Biochemist: An exposed tryptophan on a helix marks this site on a bacterial thioredoxin-coupled arsenate reductase of the LMWP family.

The target sequence is: MNQNKKQQTIVFVCTENACRSQMAEAFAKILKNSGIEVYSAGSKPTGKINQQTILSMKALNYDMGKHSSSGMDALPEITFDWLVTMGCGEQCPSIQAKYRVVWNIPDPKNMDPADFDWVRDLIQENVTHLIKAIQNNSTDT

The starting 65-residue minibinder is: NLEDAQKEYDQNYKDYQDAKAKIEADYDALGSDGNGKKIASEAQMSNAEAYSKFLFKHTIKRALQ

Here is the predicted structure of the unmutated complex.
């Protein structure tokens, strides 16, 4: 019955959970092995994923259909291994985490599609580096 | 304007260099202790570098309009 596998948890948080943290969650889910559980939330969620987020990720063959925009109250009441904030750093202190990372990611909400995609690519680069580093450091891989 | 954007880029690049120097100074002190703090610091530094490139490119695009 006893599990010896370490499960790591990572949560991505931005203001609305409609663009930045949704894309970060998506890229982490693409890249992760089974040892990481990925979450996202917003400090002021809109409840709806931004349409350009859906389109931009669809261009990379990722279906956002199972994602939802939700607040921090929808997260499990645990201490996360990793908290990554994007544009809400000092305003999101309530989440308990072992390691905290603050990323400067511009809000793409009102950008034209080309600039939106460039923000998406920035997020992809940062998430790729982080997820690979976490997985390479795992003793139970 | 371009001059203001250059100052912002320069500040972001300085922040990147400072983070890198701190990581290099702290690496041996962390030892083999799971390396979570090293990973967090590297994620911070990687973002600062990537964001500086984004700001510079966006600023050039705006200046050429």
């Amino acid at each position: 019955m006893n599990q010896n596998k370490k499960q790591q948890t990572i949560v991505f948080v931005c203001t609305e959970n409609a663009c930045r943290s949704q894309m970060a969650e998506a890229f982490a889910k693409i890249l992760k092995n089974s040892g990481i559980e990925v979450y996202s939330a917003g400090s002021k969620p809109t409840g709806k994923i931004n349409q350009q987020t859906i389109l931009s990720m669809k261009a990379l063959n990722y279906d956002m259909g199972k994602h939802s925009s939700s607040g921090m109250d929808a997260l499990p009441e645990i201490t996360f291994d990793w908290l990554v904030t994007m544009g809400c750093g000092e305003q999101c202190p309530s989440i308990q985490a072992k390691y905290r990372v603050v990323w400067n990611i511009p809000d793409p909400k009102n950008m034209d599609p080309a600039d939106f995609d460039w923000v998406r690519d920035l997020i992809q680069e940062n998430v790729t580096h982080l997820i690979k580093a976490i997985q390479n450091n795992s003793t139970d891989t | 304007n371009l001059e203001d954007a250059q100052k912002e880029y320069d500040q972001n690049y300085k922040d990147y260099q400072d983070a890198k120097a701190k990581i290099e100074a702290d690496y041996d002190a962390l030892g083999s202790d799971g390396n979570g703090k090293k990973i967090a610091s590297e994620a911070q530094m990687s973002n600062a570098e990537a964001y500086s490139k984004f700001l510079f490119k966006h600023t050039i695009k705006r200046a050429l309009q």

How do they meet?

Structural biologist: That tryptophan is the target's W118, and the binder's second helix rests F54 and K57 against it. Every structure and binding effect here comes from computation, not experiment. Residues I number above 65 are the target's, and the rest are the binder's.

Biochemist: The first round is H58→M, on that second helix. Is it predicted to be neutral for binding?

Structural biologist: H58 only grazes the target's D115 and W118. No, the swap is predicted to be beneficial, and this variant becomes the current lead. Methionine settles against both. Its flexible chain may fit better than the histidine ring, though that needn't make the packing essential.

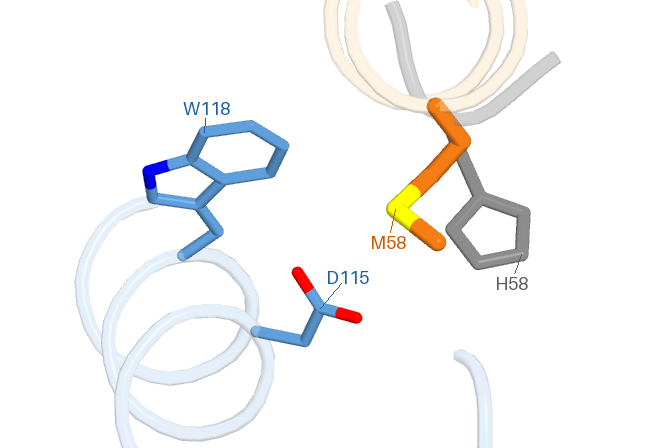
H58→M beside D115 and W118, with the old side chain gray, the new one orange and target residues blue. These views use one predicted model apiece and draw its polar contacts as dashes; a bond that most other predictions lack is treated as absent in the text.

Biochemist: Is weaker binding predicted for N47→L with Y51→R?

Structural biologist: Mid-helix, N47 contacts the target's W103 and hydrogen-bonds to N126 and the N104 backbone, while Y51 lies against N104 and P106. Yes, far weaker binding is predicted, so the lead stands. No reliable pose emerges. Leucine's inability to make those side-chain bonds may matter, but either swap could be responsible.

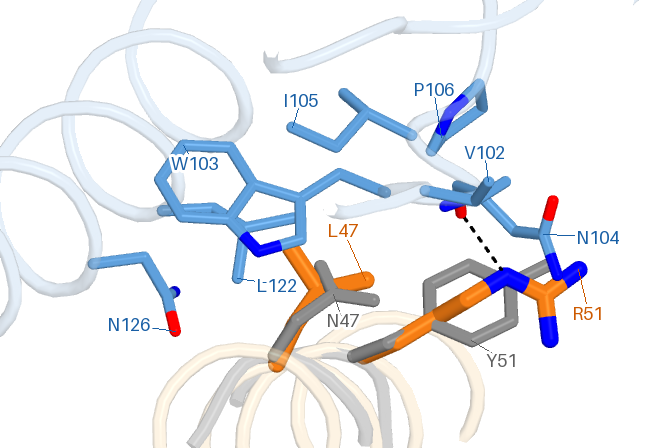
N47→L and Y51→R with target W103, N104, P106 and N126.

Biochemist: Classify the predicted effect of G36→N with K61→R: enhancing, neutral or detrimental?

Structural biologist: G36 skims the target's W82 and Y99, and K61 forms salt bridges with D112 and D115. Neutral, so neither is kept. N36 leans on both rings and hydrogen-bonds to N137, while R61 preserves the bridges and contacts W118. N47 loses its bond to N126, perhaps offsetting the additions.

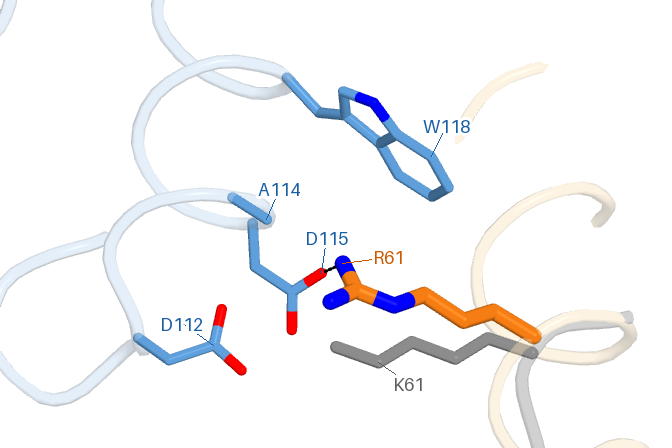
K61→R near target D112, D115 and W118.

Biochemist: Tell me whether S41→Y with S46→K gains or loses predicted affinity.

Structural biologist: S41 has no stable target contact, while S46 hydrogen-bonds to the target's H129 and has a backbone bond with N126. The pair gains predicted affinity and joins the lead. K46 lies along E125 and H129, forming a salt bridge with E125, and N47's bond to N126 becomes a backbone one. Y41 makes no lasting contact, so charge pairing is the likelier cause, though it isn't isolated.

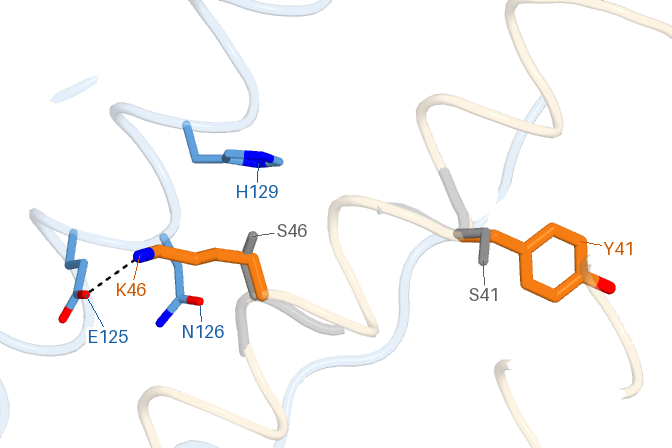
S46→K and S41→Y with target E125, N126 and H129.

Biochemist: Relative to the current lead, is K61→R alone modelled as tighter or looser?

Structural biologist: K61 pairs with the target's D112 and D115 and touches W118. Neither; modelled affinity is about the same, and lysine stays. Arginine repeats those contacts, suggesting that either positive side chain suits this acidic patch.

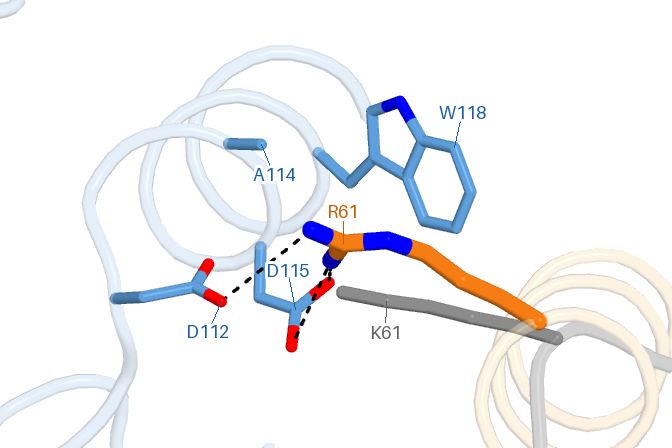
K61→R beside target D112, D115 and W118.

Biochemist: Is I39→Y with A43→S a neutral change?

Structural biologist: I39 nestles among the target's W82, A133, I134 and N137. A43 touches V101 and has a backbone hydrogen bond with W103. No, the pair is predicted to be severely detrimental and is dropped. The binder can't be placed with confidence. Tyrosine may be too bulky, or serine too polar beside the valine.

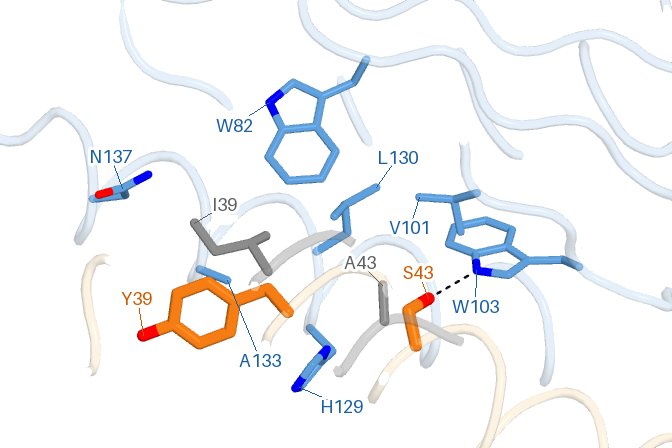
I39→Y and A43→S with target W82, V101, W103 and A133.

Biochemist: Is Q44→I expected to bind less well than the current lead?

Structural biologist: Q44 sits against a target strand, touching V101 and hydrogen-bonding to the V102 backbone. No, comparable binding is expected, and glutamine stays. Isoleucine keeps the V101 contact without the bond, which seems dispensable here. Elsewhere, N35 gains packing against N137 and N47 loses it against N126.

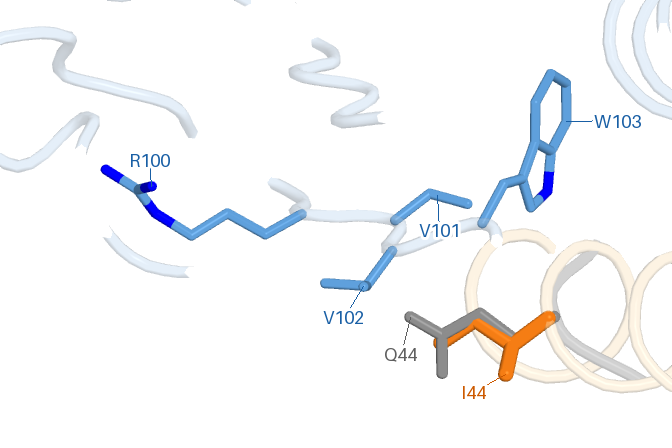
Q44→I beside target V101 and V102.

Biochemist: How would you classify I39→V with E42→Y?

Structural biologist: I39 occupies its niche by the target's W82, and E42 just brushes H129. Neutral in the prediction, so the lead is unchanged. The smaller valine loses I134, tyrosine covers H129 and A133, and N47 gains a bond to N126, while K46 lets go of E125. Gains and losses may cancel.

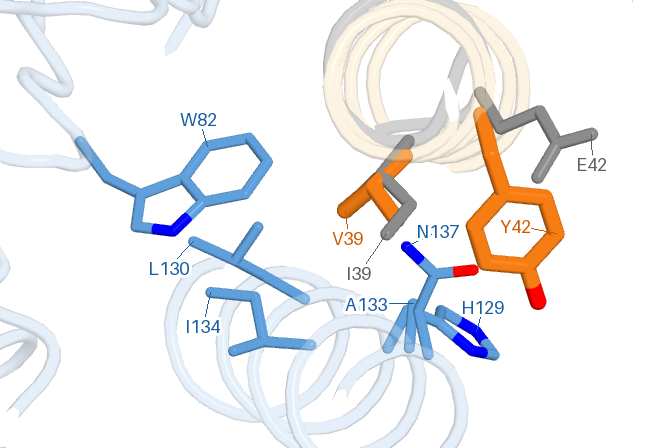
I39→V and E42→Y with target W82, H129, A133 and I134.

Biochemist: Does Q44→V with N47→Q gain or lose computed affinity?

Structural biologist: Q44 and N47 hydrogen-bond to the target backbone at V102 and N104, respectively. The variant loses computed affinity and is set aside. V44 lacks the V102 bond, and Q47 keeps the N104 bond but loses the backbone bond with N126. The longer glutamine may nudge the helix, since K37 slips off Y99 and F54 off L122, but valine could contribute.

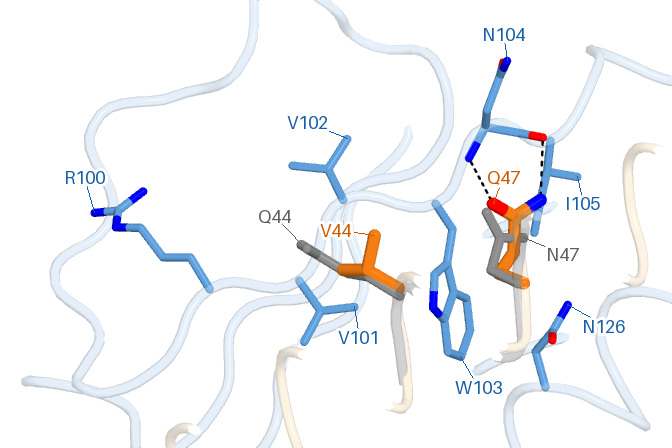
N47→Q and Q44→V with target V101, V102, N104 and N126.

Biochemist: Is N35→A with S52→F modelled as a tighter or looser binder?

Structural biologist: N35 scarcely reaches the target's N137, and S52 has no regular partner there. Much tighter, as modelled, and this becomes the current lead. Yet A35 only grazes N137 and T141, and F52 makes no consistent target contact. The contacts don't explain this gain.

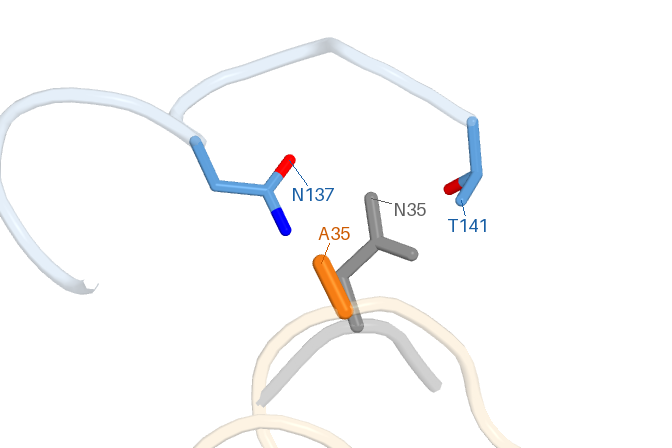
N35→A near target N137 and T141.

Biochemist: Is A40→M with Y51→E neutral as far as predicted binding goes?

Structural biologist: A40 lightly touches the target's W82, R100 and V101, and Y51 rests on N104 and P106. No, it's predicted to be detrimental, and the lead holds. M40 fits against W82, Y99 and V101, and K53 gains a salt bridge with E125, but E51 merely skims N104 and L122. Losing the ring against proline may be the cost, or methionine may shift the helix, as Q44 and N47 also lose contacts.

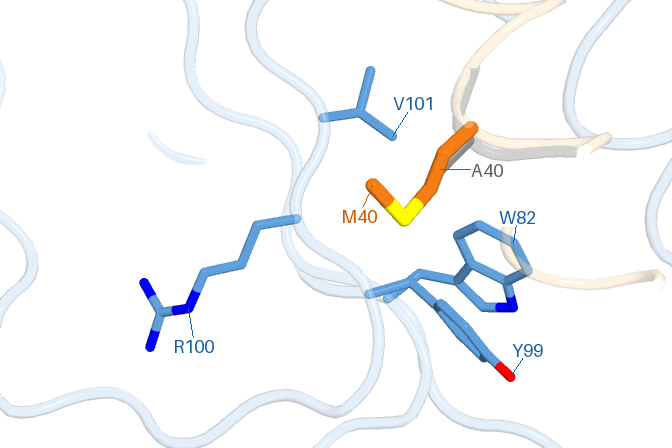
A40→M among target W82, Y99, R100 and V101.

Biochemist: Is weaker binding expected from D33→K with M58→S?

Structural biologist: D33, in the binder's loop, has no persistent target contact, while M58 lies against D115 and W118. No, comparable binding is expected, and neither is adopted. K33 finds no partner and S58 hardly reaches W118. Methionine's packing may be dispensable, or lysine may compensate in a way the contacts don't show.

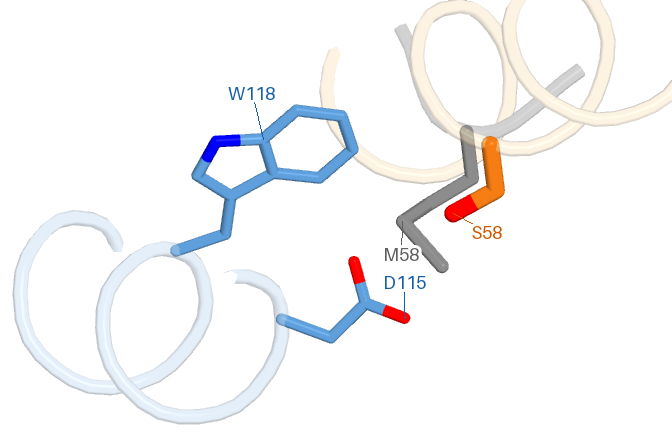
M58→S beside target D115 and W118.

Biochemist: Classify G34→D for me: enhancing, neutral or detrimental?

Structural biologist: This loop glycine has no steady hold on the target. Enhancing, by prediction, and the swap enters the lead. Aspartate rests against the target's Y99 and hydrogen-bonds to it, probably giving the loop an anchor that glycine lacks the side chain to provide.

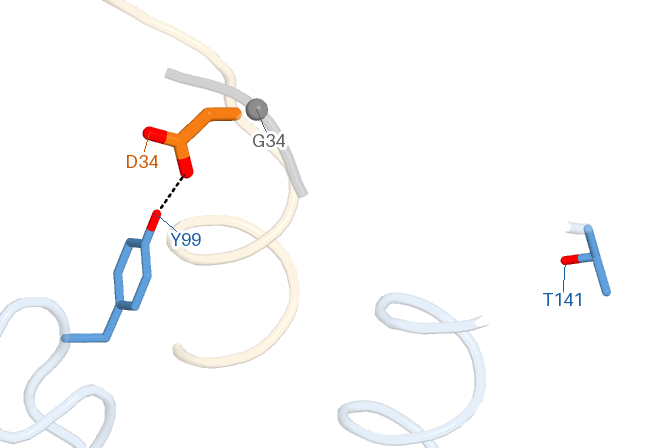
G34→D with target Y99 and T141.

Biochemist: Tell me whether A50→L gains or loses predicted affinity.

Structural biologist: A50 faintly contacts L122, E125 and N126 on the target helix. Neither; predicted affinity is essentially unchanged, so alanine remains. Leucine presses against E125 and N126, but K46 loses its salt bridge with E125, so one interaction apparently replaces another.

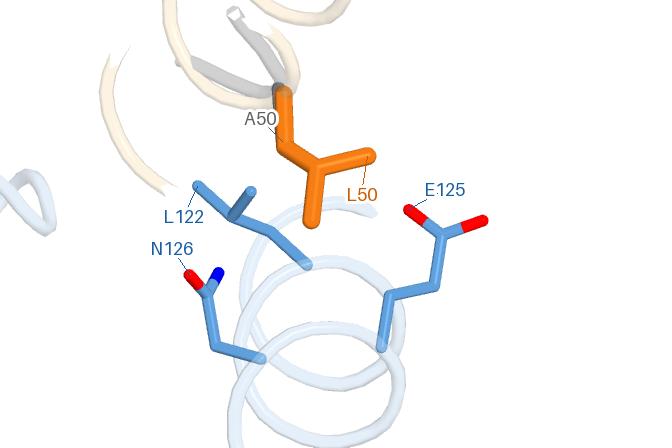
A50→L facing target L122, E125 and N126.

Biochemist: Against the current lead, is Q44→I with M58→N predicted to be tighter or looser?

Structural biologist: Q44 holds the target's V101 and V102, and M58 covers D115 and W118. Far looser is the prediction, so both are discarded. I44 loses the V102 bond, N58 only brushes W118, F54 leaves L122, and N47 loses its backbone bond with N126. Q44→I was neutral earlier, which suggests asparagine or the combination. Since serine was tolerated at 58, lost packing alone doesn't explain it.

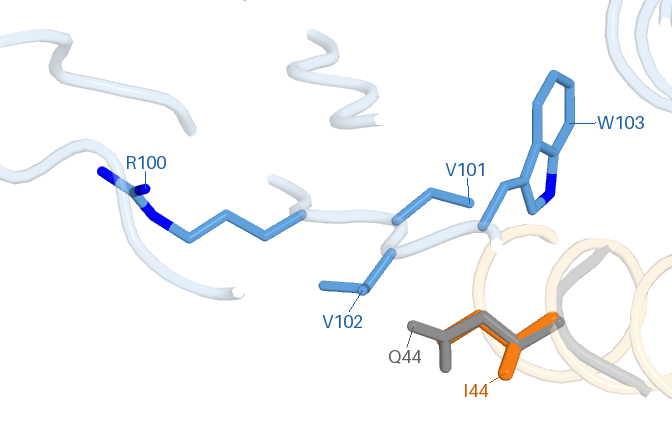
Q44→I alongside target V101, V102 and W103.

Biochemist: Is I39→W with Y51→T a neutral change?

Structural biologist: I39 tucks between the target's W82 and the helix bearing A133, while Y51 meets N104 and P106. No, it's predicted to be strongly detrimental, and the lead stays. Without a trustworthy pose, I can only suggest that tryptophan overfills the niche, threonine gives up the ring's packing, or both.

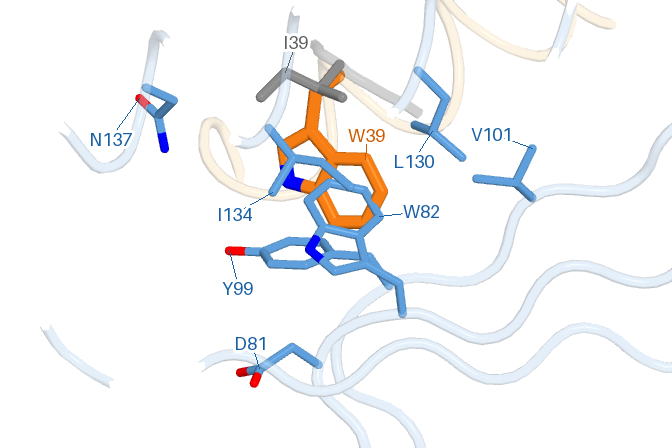
I39→W, laid onto the earlier design's pose, with target W82, L130, I134 and N137.

Biochemist: Is Q44→K with M58→I expected to bind less well than the current lead?

Structural biologist: Q44 touches the target's V101 and bonds to the V102 backbone, while M58 contacts D115 and W118. No, comparable binding is expected, and neither swap carries forward. K44 retains V101 and I58 retains W118, so those nonpolar contacts may suffice.

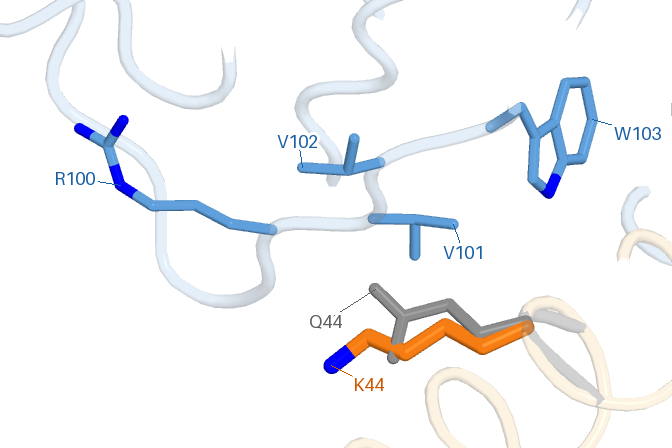
Q44→K near target R100, V101 and V102.

Biochemist: How would you classify G36→I?

Structural biologist: G36 lies just within reach of the target's W82 and Y99. Heavily detrimental in the prediction, so glycine stays. No dependable pose results. Because asparagine was tolerated, I suspect isoleucine's branching near the backbone crowds those rings.

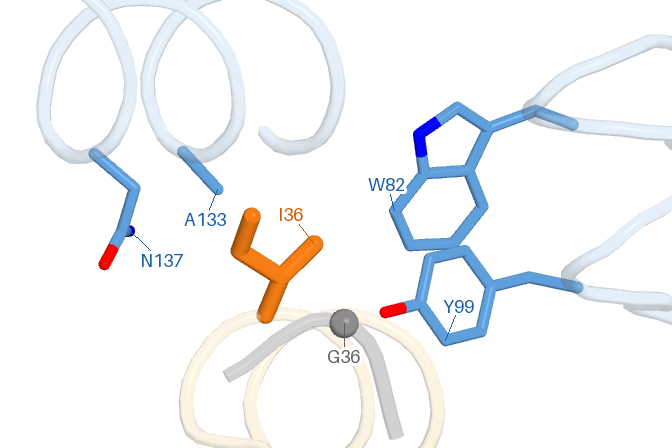
G36→I with target W82, Y99, A133 and N137.

Biochemist: Which design ranks highest overall?

Structural biologist: The one carrying G34→D, N35→A, S41→Y, S46→K, S52→F and H58→M. It is predicted to bind far better than the start, with a confidently modelled interface.

Its sequence is: NLEDAQKEYDQNYKDYQDAKAKIEADYDALGSDDAGKKIAYEAQMKNAEAYFKFLFKMTIKRALQ

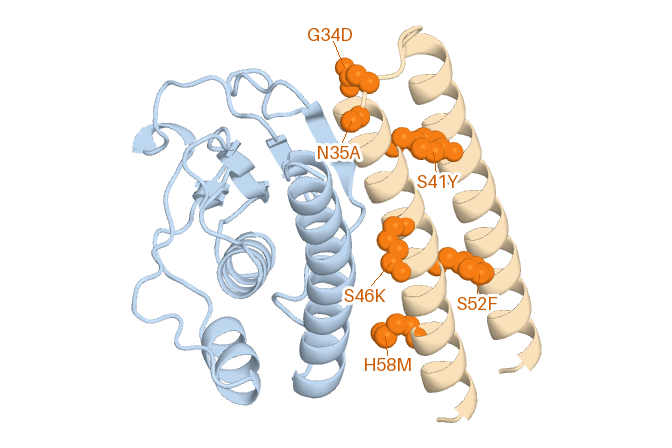
The whole final complex, with the target pale blue, the binder pale orange and side chains that differ from the start as orange spheres.

Biochemist: So what does this target want from a binder?

Structural biologist: The predictions favor a helix with a modest aliphatic side chain at 39 beside the target's W82, a small A43 by W103, and N47 bonding to the N104 backbone. Aromatic Y51 and F54 cover P106, with F54 extending to W118, V119 and L122. F54 is never varied, and the evidence for 39, 43, 47 and 51 comes from paired swaps.

Around that core, they favor aspartate at 34 for Y99, positive charges at 46 and 61 for E125 and D115, and methionine at 58 against W118, although 58 and 44 accept some alternatives. A35 and F52 are favored together, for unexplained reasons. The predictions argue against isoleucine at 36 and, less certainly because the swaps come paired, against large rings at 39, asparagine at 58, and replacing N47 or Y51.